# Substitutions in a minibinder against a bacterial acyltransferase

The target is a bacterial acyltransferase.

Target sequence: MLIFKVIYHCIAMIKKILLKIIYGRKVNIQKGVTWRKGFSMMIGKTGKVSIGENCFFNNDCSINSLNNIYIGSNTIMGENVKVYDHNHRFNIENILISEQGFSVGEVSIGENCWIGSNVIILKDAKIGNNCVIAAGSVINDVIPDNSIVRNNTKIDIEKINFIKGNVE

Starting binder sequence: MKEILEELVAALAEELKEVENEDVKELTRLQIMALKEYIERYDDDPDPDEDFVAVAKSALEDYKKTGDVIGSTFRIAAWLDENQ

Here is the predicted structure of the unmutated complex.
């Protein structure tokens, strides 16, 4: 009984096959690519997605393409990573945002990267090879090979100034 | 080949009614969806891959021998993963 021991891998395999059936030549997913629960891929009419060998996507990752998204081999992603190669346009006067269409670009992620959880990768992002992207980052620019992207966010810590309440 | 795949879809749909495990249900639903999508999008192909036809026939035969449609149909997915 194959199913009980390897069920999650079987589910991921079927999802990969289904994506290839639905999207045809718009999607190229190499061998050894797998993902956890909640993985989604949306490829519009003009979109393309290519994923190199042995990539891993943790829970709730999504890839959303209207132009071109490339992910190199052996790249791993944490949970809830979102990849977009497009944004809604918003600067046309007197036209609803929903009717202005999209500004599109490309996204490339190199080989052997570690993309932290809750990273958002936006259009025109170009991440080189062997990069580490800290959790929670928003990437929309060029990251050279062999880089570490860190979040140096300052945290304001203040004690709560309690007021007196009634004695219970 | 359409007839083979349709018979497997019907058997998977009946088996789905009996499945209790939620992960096995998802696997079964995904197999049904993949086969139906294949039939809808690629049934017009006048020259189907002979190796794929053979795998589909073998899967149906295995189901008829063992009664395990979920496992037998998974052979089709395994072939596609290896040969794409």
């Amino acid at each position: 009984m194959l199913i009980f021991k390897v069920i999650y891998h079987c589910i991921a395999m079927i999802k990969k096959i289904l994506l290839k059936i639905i999207y045809g030549r718009k999607v190229n997913i190499q061998k050894g690519v797998t993902w956890r629960k909640g993985f989604s891929m949306m490829i519009g009419k003009t979109g393309k997605v290519s994923i190199g060998e042995n990539c891993f996507f943790n829970n709730d990752c999504s890839i959303n393409s209207l132009n071109n998204i490339y992910i190199g081999s052996n790249t791993i992603m944490g949970e809830n990573v979102k990849v977009y190669d497009h944004n809604h346009r918003f600067n046309i006067e007197n036209i609803l945002i929903s009717e202005q269409g999209f500004s599109v670009g490309e996204v490339s992620i190199g080989e052997n990267c570690w993309i932290g959880s809750n990273v958002i990768i936006l259009k025109d992002a170009k991440i080189g090879n062997n990069c580490v992207i800290a959790a929670g980052s928003v990437i929309n620019d060029v990251i050279p090979d062999n880089s570490i992207v860190r979040n140096n966010t300052k945290i304001d810590i203040e004690k709560i100034n309690f007021i007196k309440g009634n004695v219970e | 080949m359409k007839e083979i795949l349709e018979e497997l879809v019907a058997a998977l749909a009946e088996e789905l009614k009996e499945v209790e495990n939620e992960d096995v249900k998802e696997l079964t639903r995904l197999q049904i969806m993949a086969l139906k999508e294949y039939i809808e999008r690629y049934d017009d192909d006048p020259d189907p891959d002979e190796d794929f036809v053979a795998v589909a026939k073998s899967a149906l035969e295995d189901y008829k021998k063992t009664g395990d449609v979920i496992g037998s149909t998974f052979r089709i997915a395994a072939w596609l993963d290896e040969n794409q």

All structures and binding effects here are computed, not measured, and may be mistaken.

## D23I/E37K/Q84Y

With D23I/E37K/Q84Y, predicted affinity falls below that of the starting design, our initial template. The binder loses two acids from helix 2 and gains an aromatic ring at its C-terminus. Neither design can be placed reliably on the target, so contacts offer no explanation.

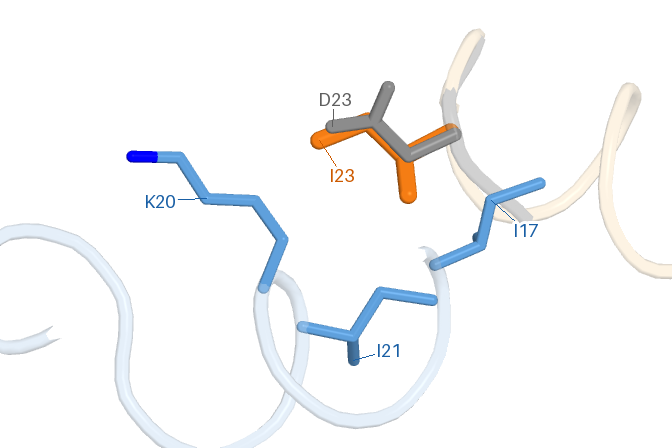
D23I near target Ile17, Lys20 and Ile21, with the old binder laid onto the new pose, the old side chain gray, the new one orange and target residues blue. Each close-up shows one of several predicted models, with close polar atoms joined by dashes; a bond that most other predictions lack is treated as absent in the text.

## L27M

L27M lowers predicted affinity. A branched side chain in binder helix 2 becomes longer and more flexible, but the binding position stays uncertain and the cause is unclear.

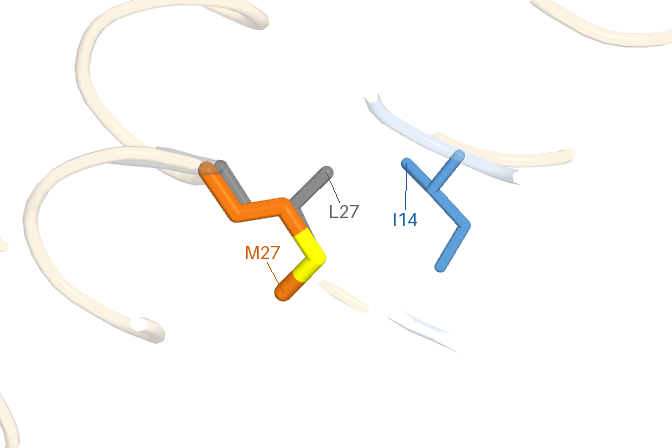
L27M near target Ile14, with the old binder laid onto the new pose.

## D23V/Y38F/I70W

For D23V/Y38F/I70W, predicted affinity falls again. Removing polar groups from binder helix 2 and adding a large ring to helix 4 leaves the docking unresolved, and no substitution can be singled out. The starting design remains the template.

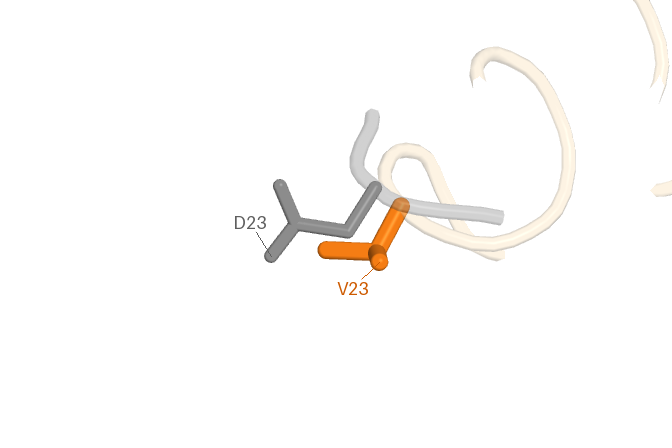
D23V, with the old binder laid onto the new pose and no target residue close enough to draw.

## A77F

A77F raises predicted affinity sharply. The binder now has a well-defined position, with Phe77 in helix 4 resting against target Ile14 and Ile17. These isoleucines lie about one turn apart on a helix, forming a hydrophobic patch. A phenyl ring can cover surface that alanine's methyl group cannot reach, which probably anchors the complex. This mutant becomes the template.

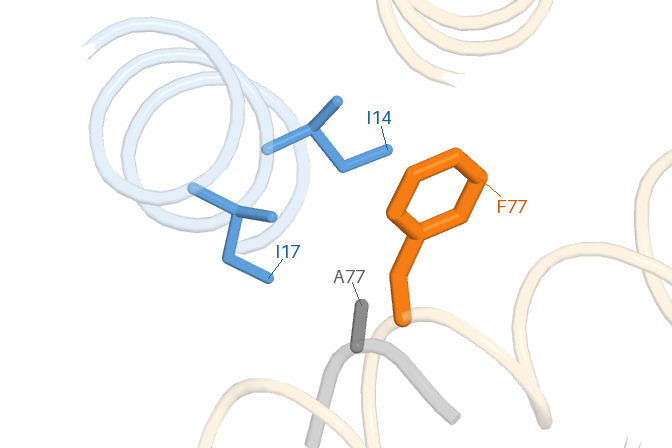
A77F beside target Ile14 and Ile17.

## F74L

F74L leaves predicted affinity about the same. In binder helix 4, Phe74 touches target Cys10, Met13 and Ile14, whereas the smaller leucine reaches only Cys10. The ring's extra reach apparently adds little here. The template keeps Phe74.

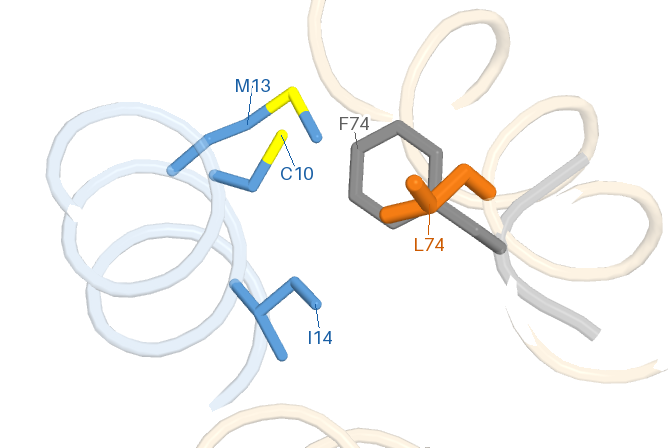
F74L beside target Cys10, Met13 and Ile14.

## E26H

With E26H, predicted affinity falls steeply. Both glutamate and histidine at this helix 2 position lie against target Ile11, but binder Leu30, a turn away, loses contact with target Ile14. The ring may disturb neighbouring packing, or the lost negative charge may matter against this lysine-rich target. The contacts alone do not account for so large a drop.

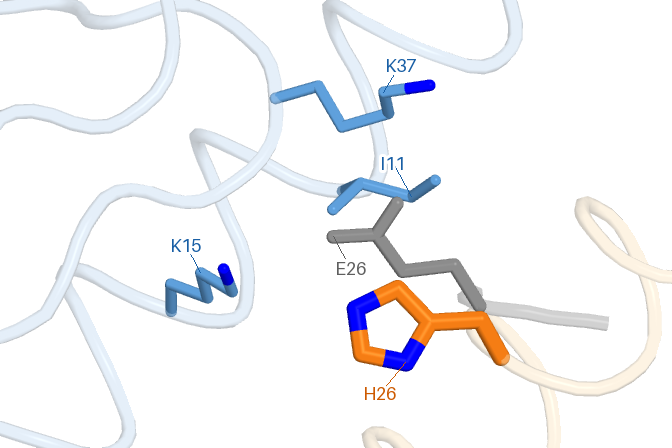
E26H with target Ile11, Lys15 and Lys37.

## R41A

R41A brings a large fall in predicted affinity. Arg41, in binder helix 2, lies along target Ile21 and Ile22 and hydrogen-bonds to the backbone of Ile22. Alanine makes no lasting contact, and binder Ala34 also loses target Leu18. Arginine plausibly secures this end of the target helix, its long stem suiting the isoleucines and its polar tip the backbone.

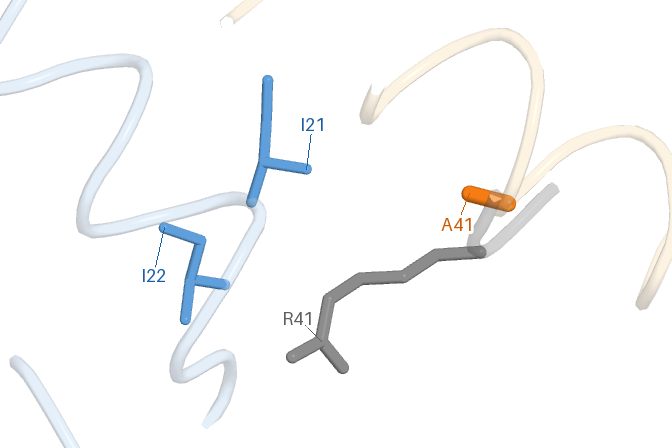
R41A beside target Ile21 and Ile22.

## Y42R

Under Y42R, predicted affinity holds roughly steady. Tyr42 in binder helix 2 only grazes target Ile21, and arginine finds no persistent partner, suggesting a peripheral position. A salt bridge appears between binder Glu26 and target Lys15 without evident net benefit. The template is unchanged.

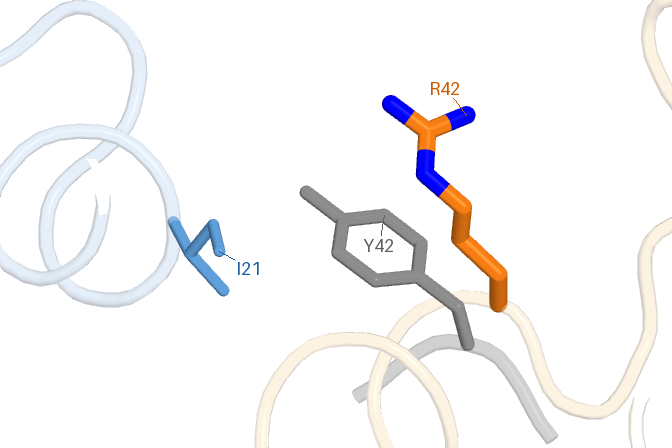
Y42R near target Ile21.

## F74V

F74V makes little difference to predicted affinity. Like leucine, valine keeps target Cys10 and gives up Met13 and Ile14. Elsewhere, binder Leu27 loses target Ile14 and binder Arg41 loses its packing against target Ile22, while binder Glu26 pairs with target Lys15. Position 74 seems tolerant of smaller hydrophobic residues, though this substitution is not kept.

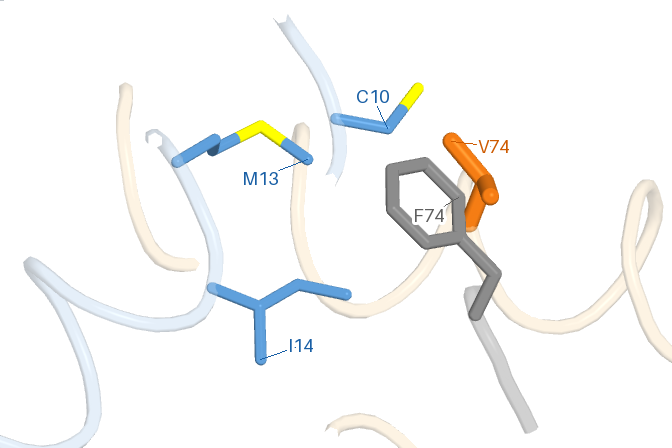
F74V beside target Cys10, Met13 and Ile14.

## M33R/A34I/R41K

Combining M33R/A34I/R41K lowers predicted affinity. In binder helix 2, Arg33 touches target Leu18 as methionine did. Ile34 extends alanine's contact with target Leu18 to Ile14, Ile17 and Ile21, but Lys41 retains neither arginine's packing nor its hydrogen bond.

Binder Leu30, Gln31 and Tyr38 also lose target Ile11, Ile14 and Ile21, respectively, although the Glu26 bridge to target Lys15 forms. Bulk at position 34 may wedge the helices apart, or lysine may be a poor stand-in for arginine. This mutant cannot separate those effects.

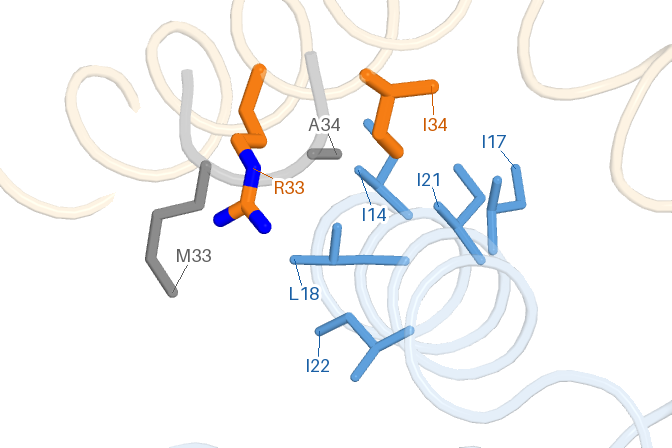
A34I and M33R with target Ile14, Ile17, Leu18, Ile21 and Ile22.

## D81L

After D81L, predicted affinity falls sharply. Asp81, in binder helix 4, touches target Met13 and forms a salt bridge with target Lys16. With leucine there, the binder can no longer be placed with confidence. The charge pair may help fix its alignment along an otherwise repetitive hydrophobic surface.

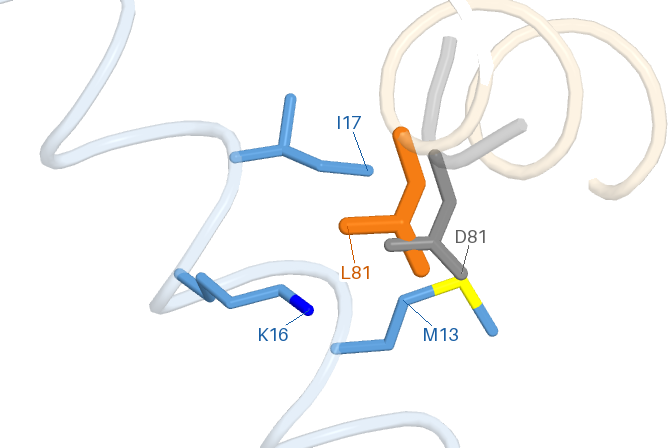
D81L near target Met13, Lys16 and Ile17, with the mutant laid onto the earlier design's pose.

## E26Q/Q31L/E37K

E26Q/Q31L/E37K sends predicted affinity far below the template's. In the template's helix 2, Glu26 meets target Ile11, Gln31 meets target Ile14, and Glu37 lies across target Leu18, Ile21 and Ile22. The mutant has no reliable docking position to compare. Its shift toward positive charge may suit the basic target poorly, but the loss of binder Gln31 could also contribute.

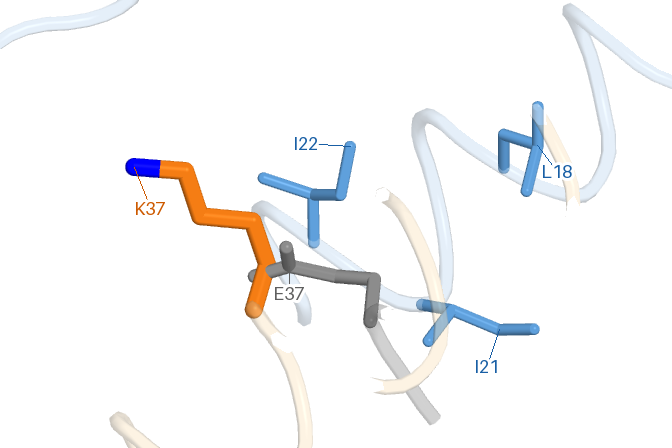
E37K with target Leu18, Ile21 and Ile22.

## Q84L

With Q84L, predicted affinity rises. Gln84, in the binder's terminal loop, only brushes target Ile17 and Lys20, whereas leucine settles against target Ile21. A nonpolar side chain is probably a better partner for that isoleucine than an amide is. The new template carries A77F/Q84L.

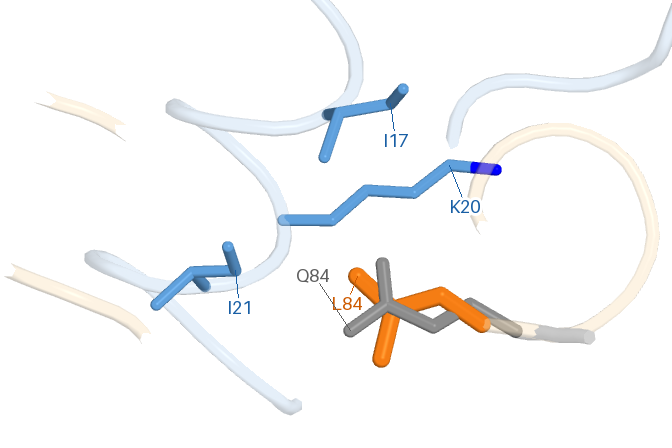
Q84L beside target Ile17, Lys20 and Ile21.

## L27M/E37A/F74L

L27M/E37A/F74L raises predicted affinity further. Binder Leu27 touches target Cys10, Ile11 and Ile14, while methionine keeps only Ile11. Binder Glu37 lies across target Leu18, Ile21 and Ile22, while alanine merely skims Leu18 and Ile21. Binder Phe74, which in this template meets target Cys10 and Met13, gives way to a leucine touching only Cys10.

These shrinking contacts do not explain the gain. Removing a charge from beside hydrophobic residues may help, but E37A is never tested alone. On earlier templates L27M is unfavourable and F74L neutral, and either could act differently here. All three are carried forward.

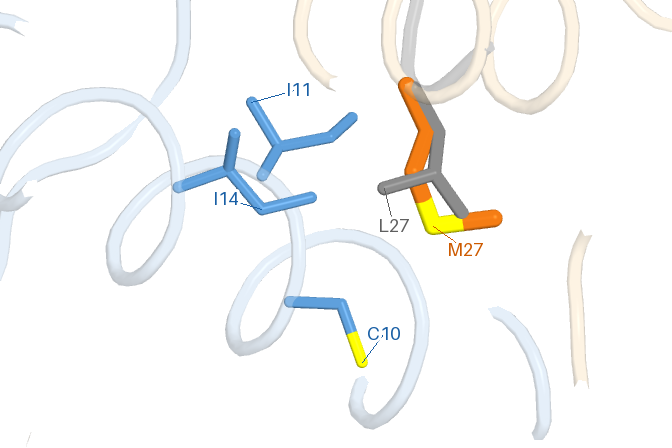
L27M beside target Cys10, Ile11 and Ile14.

## D23L/L74Q/D81S

For D23L/L74Q/D81S, predicted affinity falls a long way. Binder Asp23 rests against target Tyr8, hydrogen-bonds to it and forms a salt bridge with Lys37 in a target loop. Leucine trades those polar bonds for contact with target Phe4, Ile7, Tyr8 and Ile11. Binder Gln74 still touches target Cys10, and binder Ser81 keeps target Met13 but loses the bridge to Lys16.

The added hydrophobic contact apparently cannot offset the losses. The result fits the behaviour of D81L, though no single substitution is isolated here.

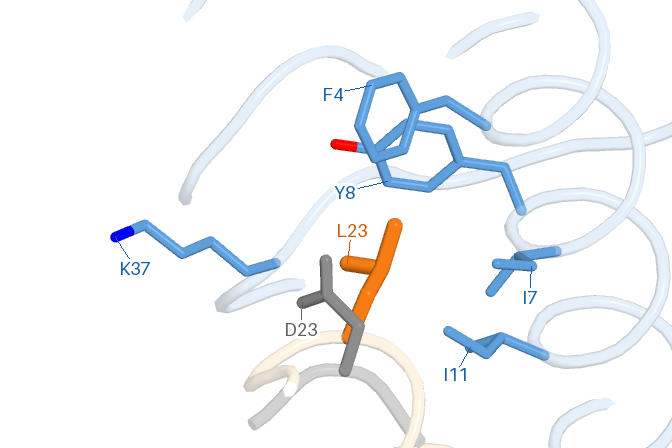
D23L with target Phe4, Ile7, Tyr8, Ile11 and Lys37.

## L27M/E37A/F74L/A77F/Q84L

The best design in the series carries L27M/E37A/F74L/A77F/Q84L. Its predicted affinity is far above the starting design's, and its interface is modelled with confidence.

Final binder sequence: MKEILEELVAALAEELKEVENEDVKEMTRLQIMALKAYIERYDDDPDPDEDFVAVAKSALEDYKKTGDVIGSTLRIFAWLDENL

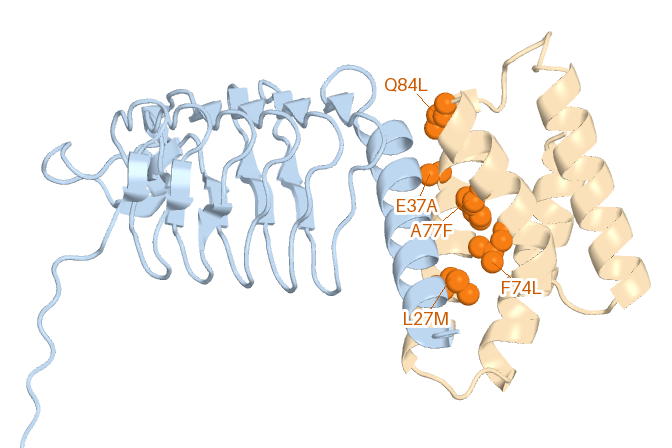
The whole final complex, with the target pale blue, the binder pale orange and side chains that differ from the start as orange spheres.

## What this target wants from a binder

The predictions favour hydrophobic coverage of the target helix from Cys10 to Ile21. The clearest support is for binder Phe77, an aromatic ring over target Ile14 and Ile17, and binder Leu84, an aliphatic partner for target Ile21. Binder Met27, Leu30, Gln31, Met33, Ala34, Tyr38 and Leu80 fill out the surface. Binder position 74 accepts phenylalanine, leucine or valine, and alanine suffices at 37 in the final combination.

Around that core, they favour keeping specific charged binder residues: Asp23 for target Tyr8 and Lys37, Asp81 for target Lys16, Glu26 beside target Ile11, and Arg41 for the target backbone, which it meets at Ile21 in the final design.

They disfavour replacing those residues and, on weaker evidence from combined substitutions, adding bulk at binder position 34 or positive charge at 37. Extra hydrophobic contact does not by itself ensure higher predicted affinity, especially where it costs a salt bridge or hydrogen bond.